# Tuning a minibinder against bacterial ribosomal protein uS11

The starting design was a 92-residue minibinder that sat against bacterial small ribosomal subunit protein uS11, with one strand paired along a target strand and a helix resting beside it. The structures here were predicted, and every verdict on binding came from computed assessments of their interfaces rather than from measurement.

Target sequence: MKSKDKVKKKQAIPSFAIVSIVAGFNNTLITIAGSDGRVICRGSTGVVGFKGARRSTPYAASIAADKVGKDAYALGVREVAVKLKGPGQGRISAVKSLRSAGLKISSITDVTPIPHNGCRPRKRRRG

Starting design: DDDEEERRRALIELLEALLQQVLGNNSPEPRVVIQIEDDGRYTITITASGLSDELLDVILEVLEVIERIAEDPDDAEEEVFELIRRIREKFQ

Predicted complex (target, then binder):
């Protein structure tokens, strides 16, 4: 009963959201946003306390995704479309953790570049 | 060298076909696309909706194996065929 702006301050968090997972070599970033593009919550392996190369591990990604997923669930999110990007090892672990946090993953989009074997750059010329 | 890349491509195409078959039977309007970039990199695009936990698991397993194919297709080959066998049995 606020006589003021009655704007309730209650955020209209939809039950459906879009999760962006960007798995880089140094960090895994997780953002959960409404279909209108507004961020509902976000996290990363660095924010949950991992340092250095450990920030790109599957374990670190699972911890970060679990936290962000549980935060989103507590806010009312129930179903997500997941967008994966980047070659980091944590992108798949993050998806698994989002499901474990209680979110139903109803769609997935993965655009993953698969590089040439790193030991092959010696052939820089065509011929 | 060229044999290794042909092997990568063949294995990835097998997994692409597996996903297309499984998702086509179990997901509305799925999209599975392999694109070969100008610099030789592969970009694999998977879009699927209406996922059950089992379908999601299939997608995640395939993505994990694709990463191993990219590192070393010879080491991944048996894993690819074993994965295909398991998934086809489960979704027949």
């Amino acid at each position: 009963m606020k006589s003021k702006d009655k704007v309730k301050k209650k955020q209209a968090i939809p039950s459906f959201a879009i999760v962006s997972i960007v798995a880089g070599f140094n960090n895994t970033l997780i953002t959960i946003a409404g279909s209108d593009g507004r961020v509902i919550c976000r996290g990363s392996t660095g924010v949950v306390g991992f340092k250095g190369a450990r920030r790109s591990t599957p374990y670190a990604a699972s911890i970060a995704a679990d936290k962000v997923g549980k935060d989103a669930y507590a806010l009312g999110v129930r179903e997500v479309a997941v967008k994966l990007k980047g070659p980091g090892q944590g992108r798949i672990s993050a998806v698994k953790s989002l499901r474990s946090a209680g979110l139903k993953i109803s769609s997935i989009t993965d655009v993953t570049p698969i590089p040439h074997n790193g030991c092959r750059p010696r052939k820089r010329r065509r011929g | 060298d060229d044999d290794e890349e042909e092997r990568r491509r063949a294995l990835i195409e097998l997994l692409e076909a597996l996903l297309q078959q499984v998702l086509g039977n179990n997901s509305p309007e799925p999209r599975v696309v392999i694109q070969i970039e100008d610099d030789g990199r592969y970009t694999i695009t998977i879009t699927a909706s209406g996922l059950s936990d089992e379908l999601l698991d299939v997608i995640l397993e395939v993505l994990e194996v694709i990463e191993r194919i990219a590192e070393d297709p010879d080491d991944a080959e048996e894993e690819v065929f074993e994965l295909i066998r398991r998934i086809r049995e489960k979704f027949q």

The binder's second strand and the following loop, from Y42 to L51, made backbone hydrogen bonds with target I114, T112, D110, I108 and S106. Its second helix laid L56, I59, L60 and L63 over a hydrophobic patch that included target I92, V95, I105 and I108. Alongside, binder D57, E64 and E67 formed salt bridges with target R99, K96 and R91, respectively.

## D57→E + E64→D

The first mutant lengthened the acid paired with target R99 and shortened the one that met target K96 and I92. Predicted affinity was lower, so the parent sequence, the best design so far, was kept. Both salt bridges vanished, as did backbone bonds along the strand. With the charges unchanged, side-chain reach probably mattered.

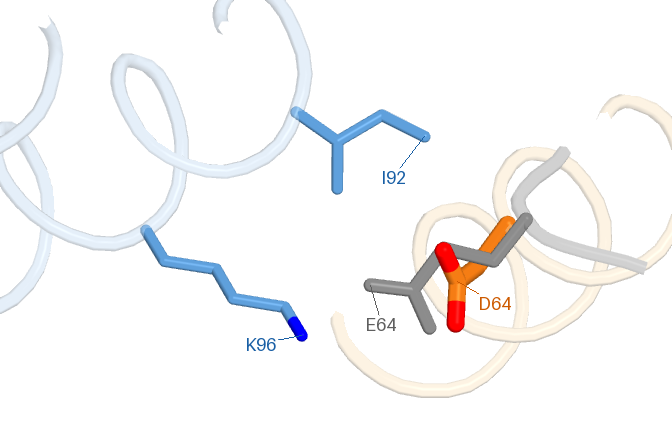
Binder E64→D beside target I92 and K96, with the old side chain gray, the new one orange and target residues blue. Each close-up shows one of several predicted models, with close polar atoms joined by dashes; the text follows the consensus of the predictions, so the two can differ.

## E4→K + L51→Q

Binder E4 had no lasting contact, whereas L51 lay against target S106, S107 and I108. This mutant underperformed in silico and was dropped. Q51 lost those contacts, and the binder's strand slipped by two residues, pairing its I44 with target D110. The leucine may have helped hold the strands in register.

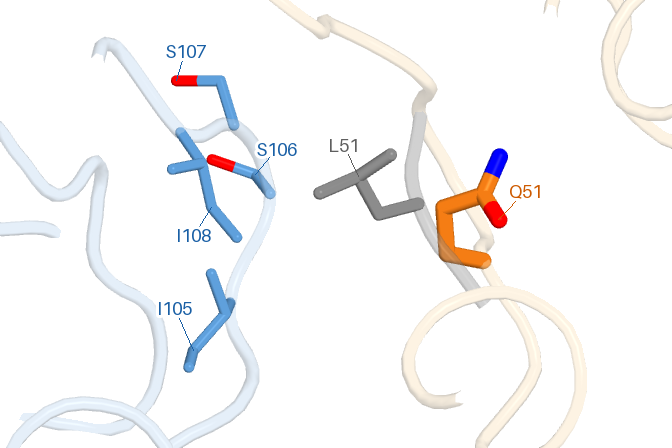
Binder L51→Q with target I105, S106, S107 and I108.

## L14→A + L56→V + E67→D

Binder L14 had no regular partner, L56 touched target V95, R99 and I105, and E67 paired with target R91. Together, the replacements were predicted to stabilize the complex, and this became the parent sequence. V56 settled against target I105 and I108, D67 kept the salt bridge, and the backbone of binder A48 gained a hydrogen bond to target S107. Shorter side chains may have seated the helix better, but no single replacement could be credited.

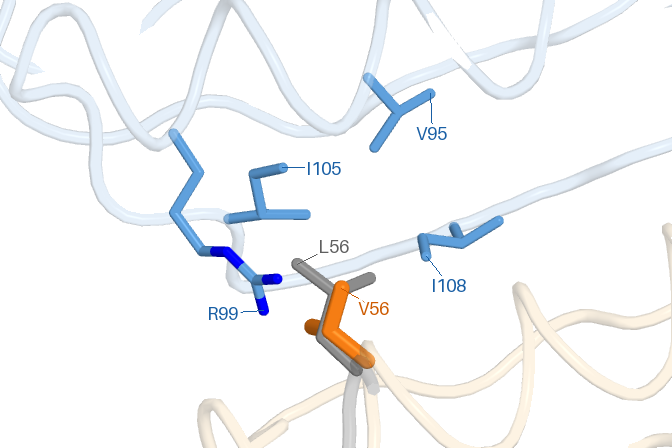
Binder L56→V among target V95, R99, I105 and I108.

## I46→F + E64→Y

Aromatic rings replaced binder I46, whose backbone paired with target D110, and E64, which met target I92 and K96. Predicted affinity was about the same, and the parent sequence stayed. F46 kept its backbone bond and added packing against target I108 and D110, while Y64 turned to target Q89. Either the salt bridge to K96 was dispensable or the new contacts offset its loss.

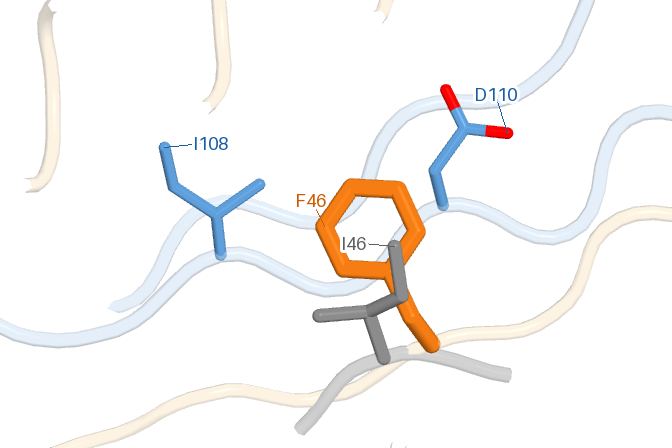
Binder I46→F next to target I108 and D110.

## R41→S + T47→E + V56→L

Binder R41 rested on target I114 and P115, T47 grazed target I108 and T109, and V56 contacted target I105 and I108. The mutant roughly matched the parent sequence in silico and was not adopted. S41 still touched target P115, E47 remained peripheral, and L56 recovered its original contacts. This suggested that position 56 could accept either hydrophobic residue.

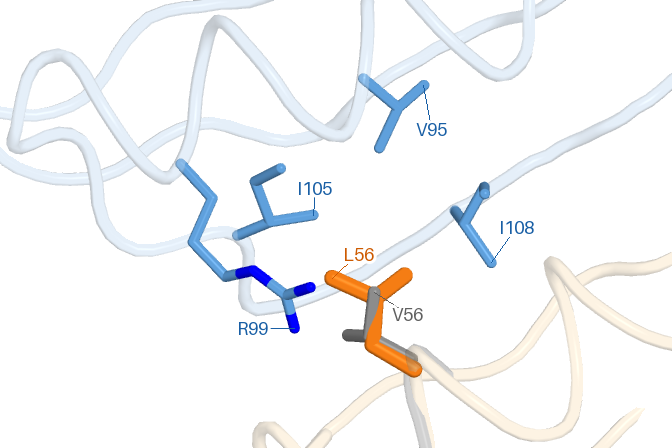
Binder V56→L with target V95, R99, I105 and I108.

## R41→S + S49→A

Here the replacement of R41, beside target I114 and P115, came with one at S49, which only brushed target S106 and S107. The pair was predicted to leave stability essentially unchanged, so neither was kept. S41 retained contact with target P115, and A49 stayed marginal. The long arginine appeared unnecessary.

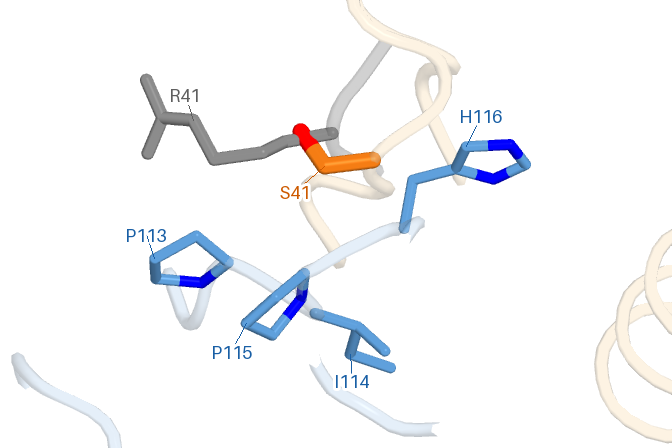
Binder R41→S alongside target P113, I114, P115 and H116.

## E5→D + R41→M

Binder E5 hydrogen-bonded to target H116, and R41 lay on target I114 and P115. Predicted affinity hardly moved, and the parent sequence stood. D5 touched H116 without the hydrogen bond, and M41 shifted to target P113. This end of the interface seemed tolerant of varied side chains.

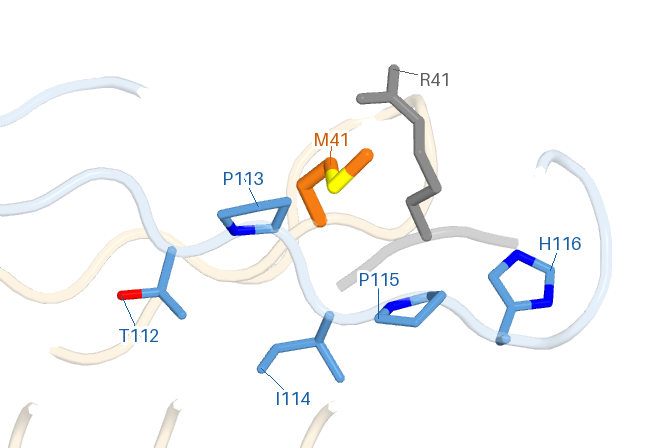
Binder R41→M beside the target stretch from T112 to H116.

## A48→W + L60→M

Binder A48 made backbone bonds to target S107 and I108, while L60 nestled among target I92, V95 and K96. These replacements were predicted to destabilize the complex and were discarded. M60 kept the same neighbors, but W48 lost its bonds and only skimmed the target strand. The bulky ring plausibly hindered pairing, although methionine could have contributed.

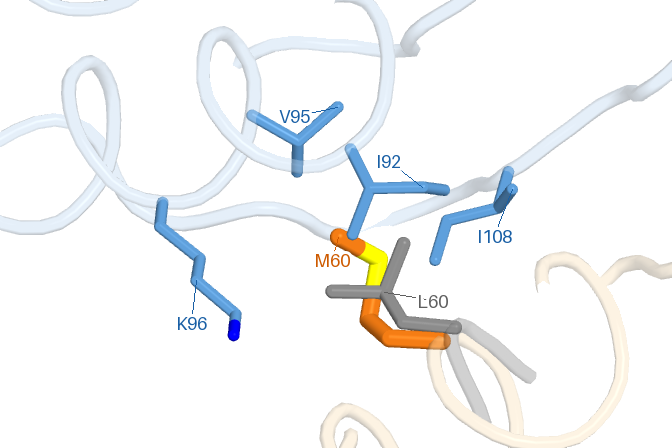
Binder L60→M among target I92, V95, K96 and I108.

## I44→E + S49→F

Binder I44 packed against target I114, and S49 lightly touched target S106 and S107. Predicted affinity fell, leaving the parent sequence in place. E44 formed a salt bridge with target R91 but also sat close to the negative charge of target D110, while F49 leaned on target S107. Lost hydrophobic packing and charge repulsion may have outweighed the new bridge.

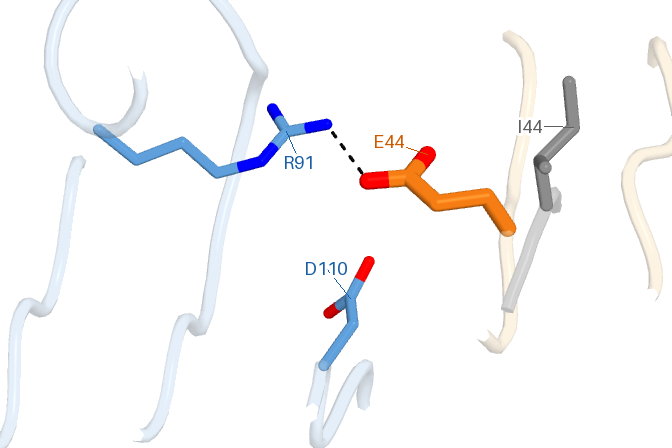
Binder I44→E near target R91 and D110, with the old binder laid onto the new pose.

## I46→H + A48→Q

Polar side chains went into two binder positions whose backbones paired with target D110 and I108. The mutant underperformed in silico and was set aside. Both pairings disappeared: H46 now bonded to the backbone of target S106, which Q48 scarcely reached. The strand had apparently been displaced, perhaps because these residues suited the nearby hydrophobic surface poorly.

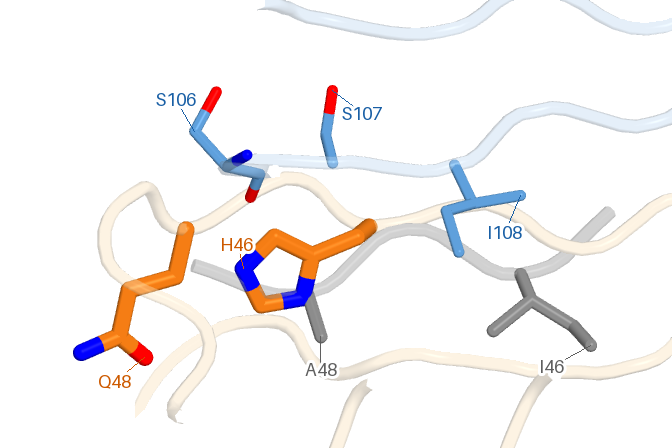
Binder I46→H + A48→Q near target S106, S107 and I108, with the old binder laid onto the new pose.

## D53→Q + L60→H

The backbone of binder D53 bonded to target R99, and L60 sat against target I92, V95 and K96. Predicted affinity was far lower, and the mutant was rejected. It could not be placed reliably on the target, so no new contacts could be read. A polar histidine facing the hydrophobic patch was a plausible cause.

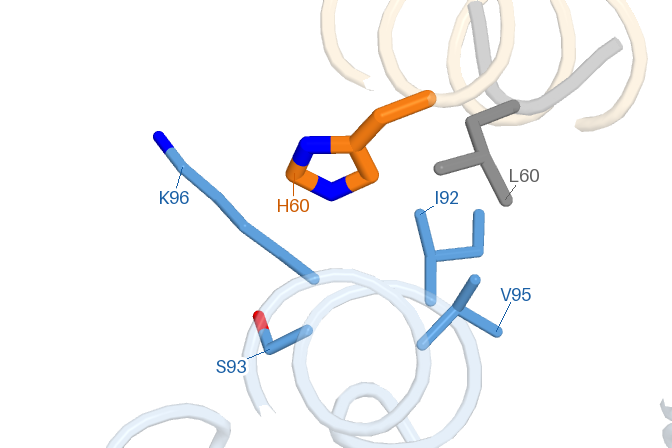
Binder L60→H with target I92, S93, V95 and K96.

## E5→Q + Y42→M

Binder E5 touched and hydrogen-bonded to target H116, while Y42 paired by its backbone with target I114. This mutant outperformed the parent sequence in silico and took its place. Q5 kept only the packing, and M42 preserved the backbone bond. Binder R41 now reached H116, and binder A70 met I114 as I66 left it. Repacking around this end of the target strand may have helped, though the contacts gave no clear explanation.

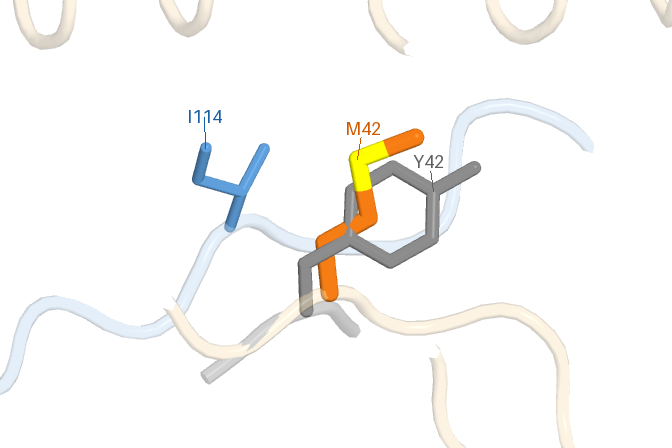
Binder Y42→M beside target I114.

## R8→K + L63→I + E71→L

Binder R8 lay near the like charge of target R120, which E71 also grazed, and L63 contacted target I92 and D110. The combination was predicted to destabilize the complex severely and went no further. I63 kept D110 but lost I92, while K8 and L71 merely brushed target H116 and N117. Isoleucine branches closer to the backbone than leucine and may have fitted poorly, but its effect was not isolated.

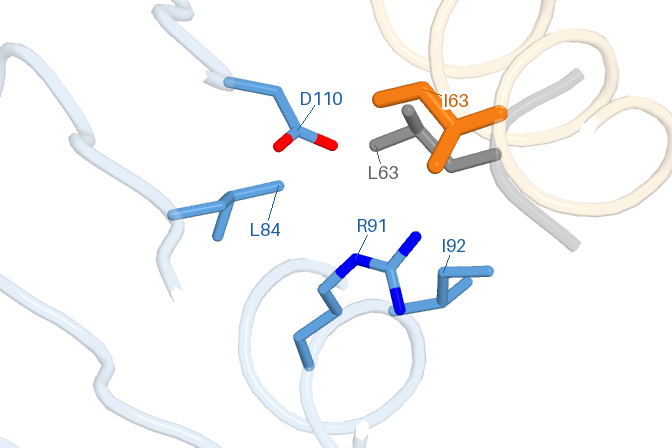
Binder L63→I among target L84, R91, I92 and D110.

## T43→N + I46→L + D57→S

Binder T43 skimmed target V111 to P113, I46 paired with target D110, and D57 bridged to target R99. Lower predicted affinity ruled this mutant out. N43 stayed peripheral and L46 kept its backbone bond, but S57 offered R99 only a hydrogen bond. Losing the charge pair, along with some helix packing on target I108 and K96, was a likely cost.

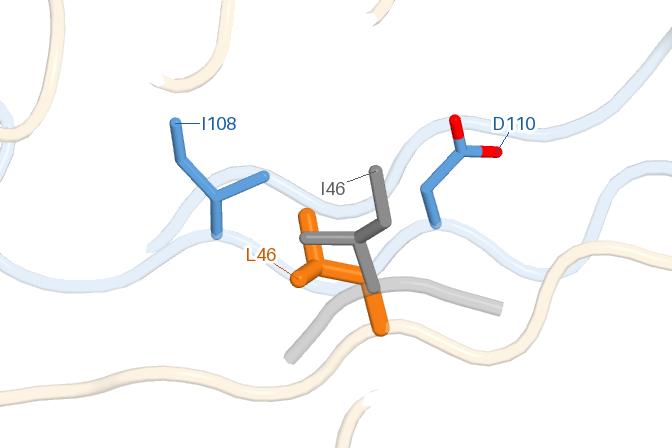
Binder I46→L next to target I108 and D110.

## A48→F + D67→L

Binder A48 bonded to target S107 and I108. By now D67 touched target P87, hydrogen-bonded to target G88 and Q89, and paired with target R91. The mutant underperformed by a wide margin in silico and was dropped. F48 packed against target I105 and I108, and L67 against P87 and R91, but the old polar bonds were gone, as was strand pairing with target D110 and T112. Added hydrophobic contact apparently could not replace that network.

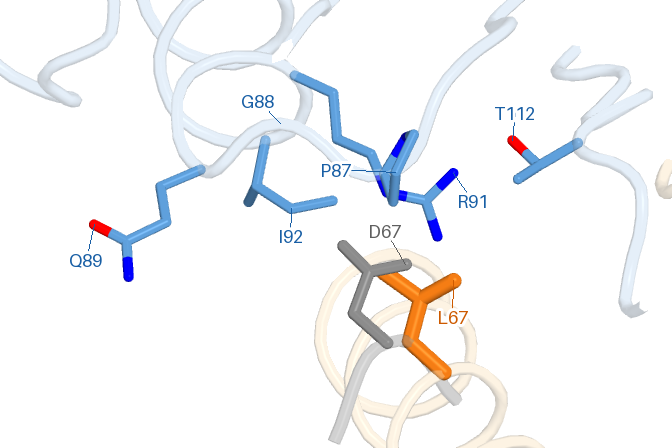
Binder D67→L with target P87, G88, Q89, R91, I92 and T112.

## D57→A + L60→I

This mutant removed the acid facing target R99 and reshaped the leucine touching target I92, V95 and K96. Predicted affinity dropped sharply, and the parent sequence was retained. A57 hardly reached R99, and I60 lost I92. The missing salt bridge and the altered branching could both have loosened the helix.

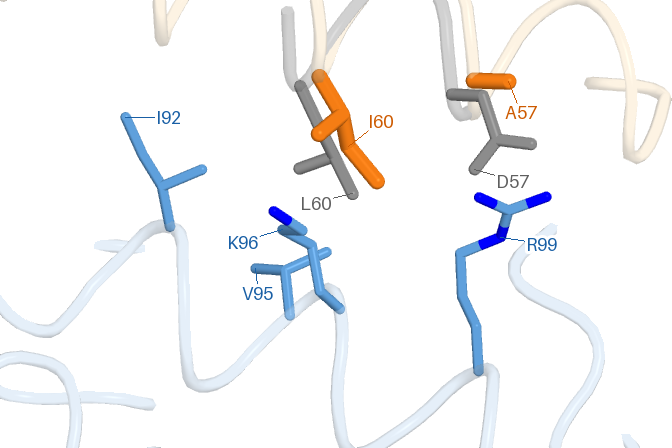
Binder D57→A + L60→I facing target I92, V95, K96 and R99.

## R68→K + I87→L

Neither binder R68, in the second helix, nor I87, in the third, had a persistent target contact. Predicted affinity was higher with these conservative replacements, and both were carried forward. The new residues also lacked steady contacts, but binder R8 gained packing against target I114, and binder I66 against target T112. An indirect adjustment of the fold was possible, though the contacts did not establish a cause.

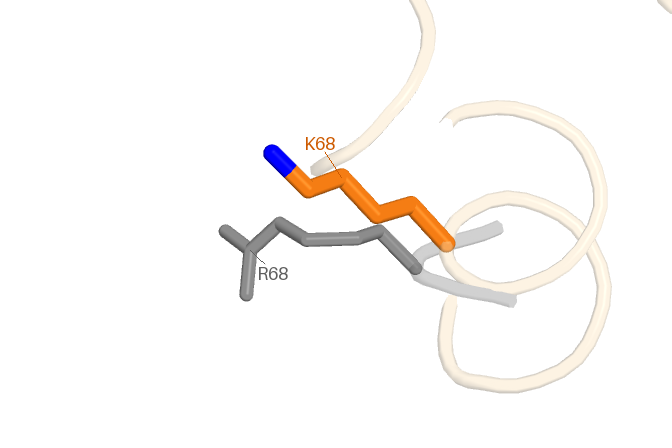
Binder R68→K, with no target residue close enough to be drawn.

## L14→A + L56→V + E67→D + E5→Q + Y42→M + R68→K + I87→L

The best design overall carried these seven replacements and far outperformed the starting design in silico, with a confidently predicted interface.

Final design: DDDEQERRRALIEALEALLQQVLGNNSPEPRVVIQIEDDGRMTITITASGLSDELVDVILEVLEVIDKIAEDPDDAEEEVFELIRRLREKFQ

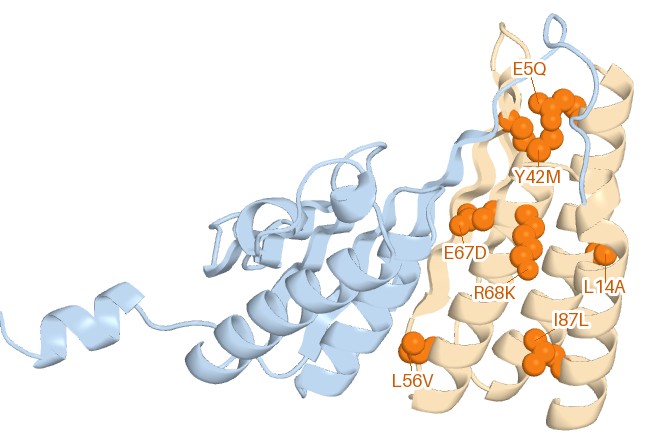
The whole final complex, with the target pale blue, the binder pale orange and side chains that differ from the start as orange spheres.

So what did uS11 want from a binder? Replacements always came in groups, so preferences at single positions remained inferences. The predictions favored a strand held in register along target S106 to I114, through the backbones of binder positions 42, 44, 46 and 48. That went with a hydrophobic isoleucine at 44, a nonpolar residue at 46, a small alanine at 48 and a leucine at 51 in the following loop. Binder positions 5 and 41 were more forgiving.

On the binder's helix, the predictions favored leucines at 60 and 63 against target I92, with valine or leucine at 56. They also favored aspartate at 57 for target R99 and an acid at 67 for target R91, where aspartate reached the neighboring loop as well. They argued against bulk at binder position 48, polar side chains at 44, 46, 51 or 60, isoleucine in place of the two helix leucines, and removal of the charge at 57 or 67.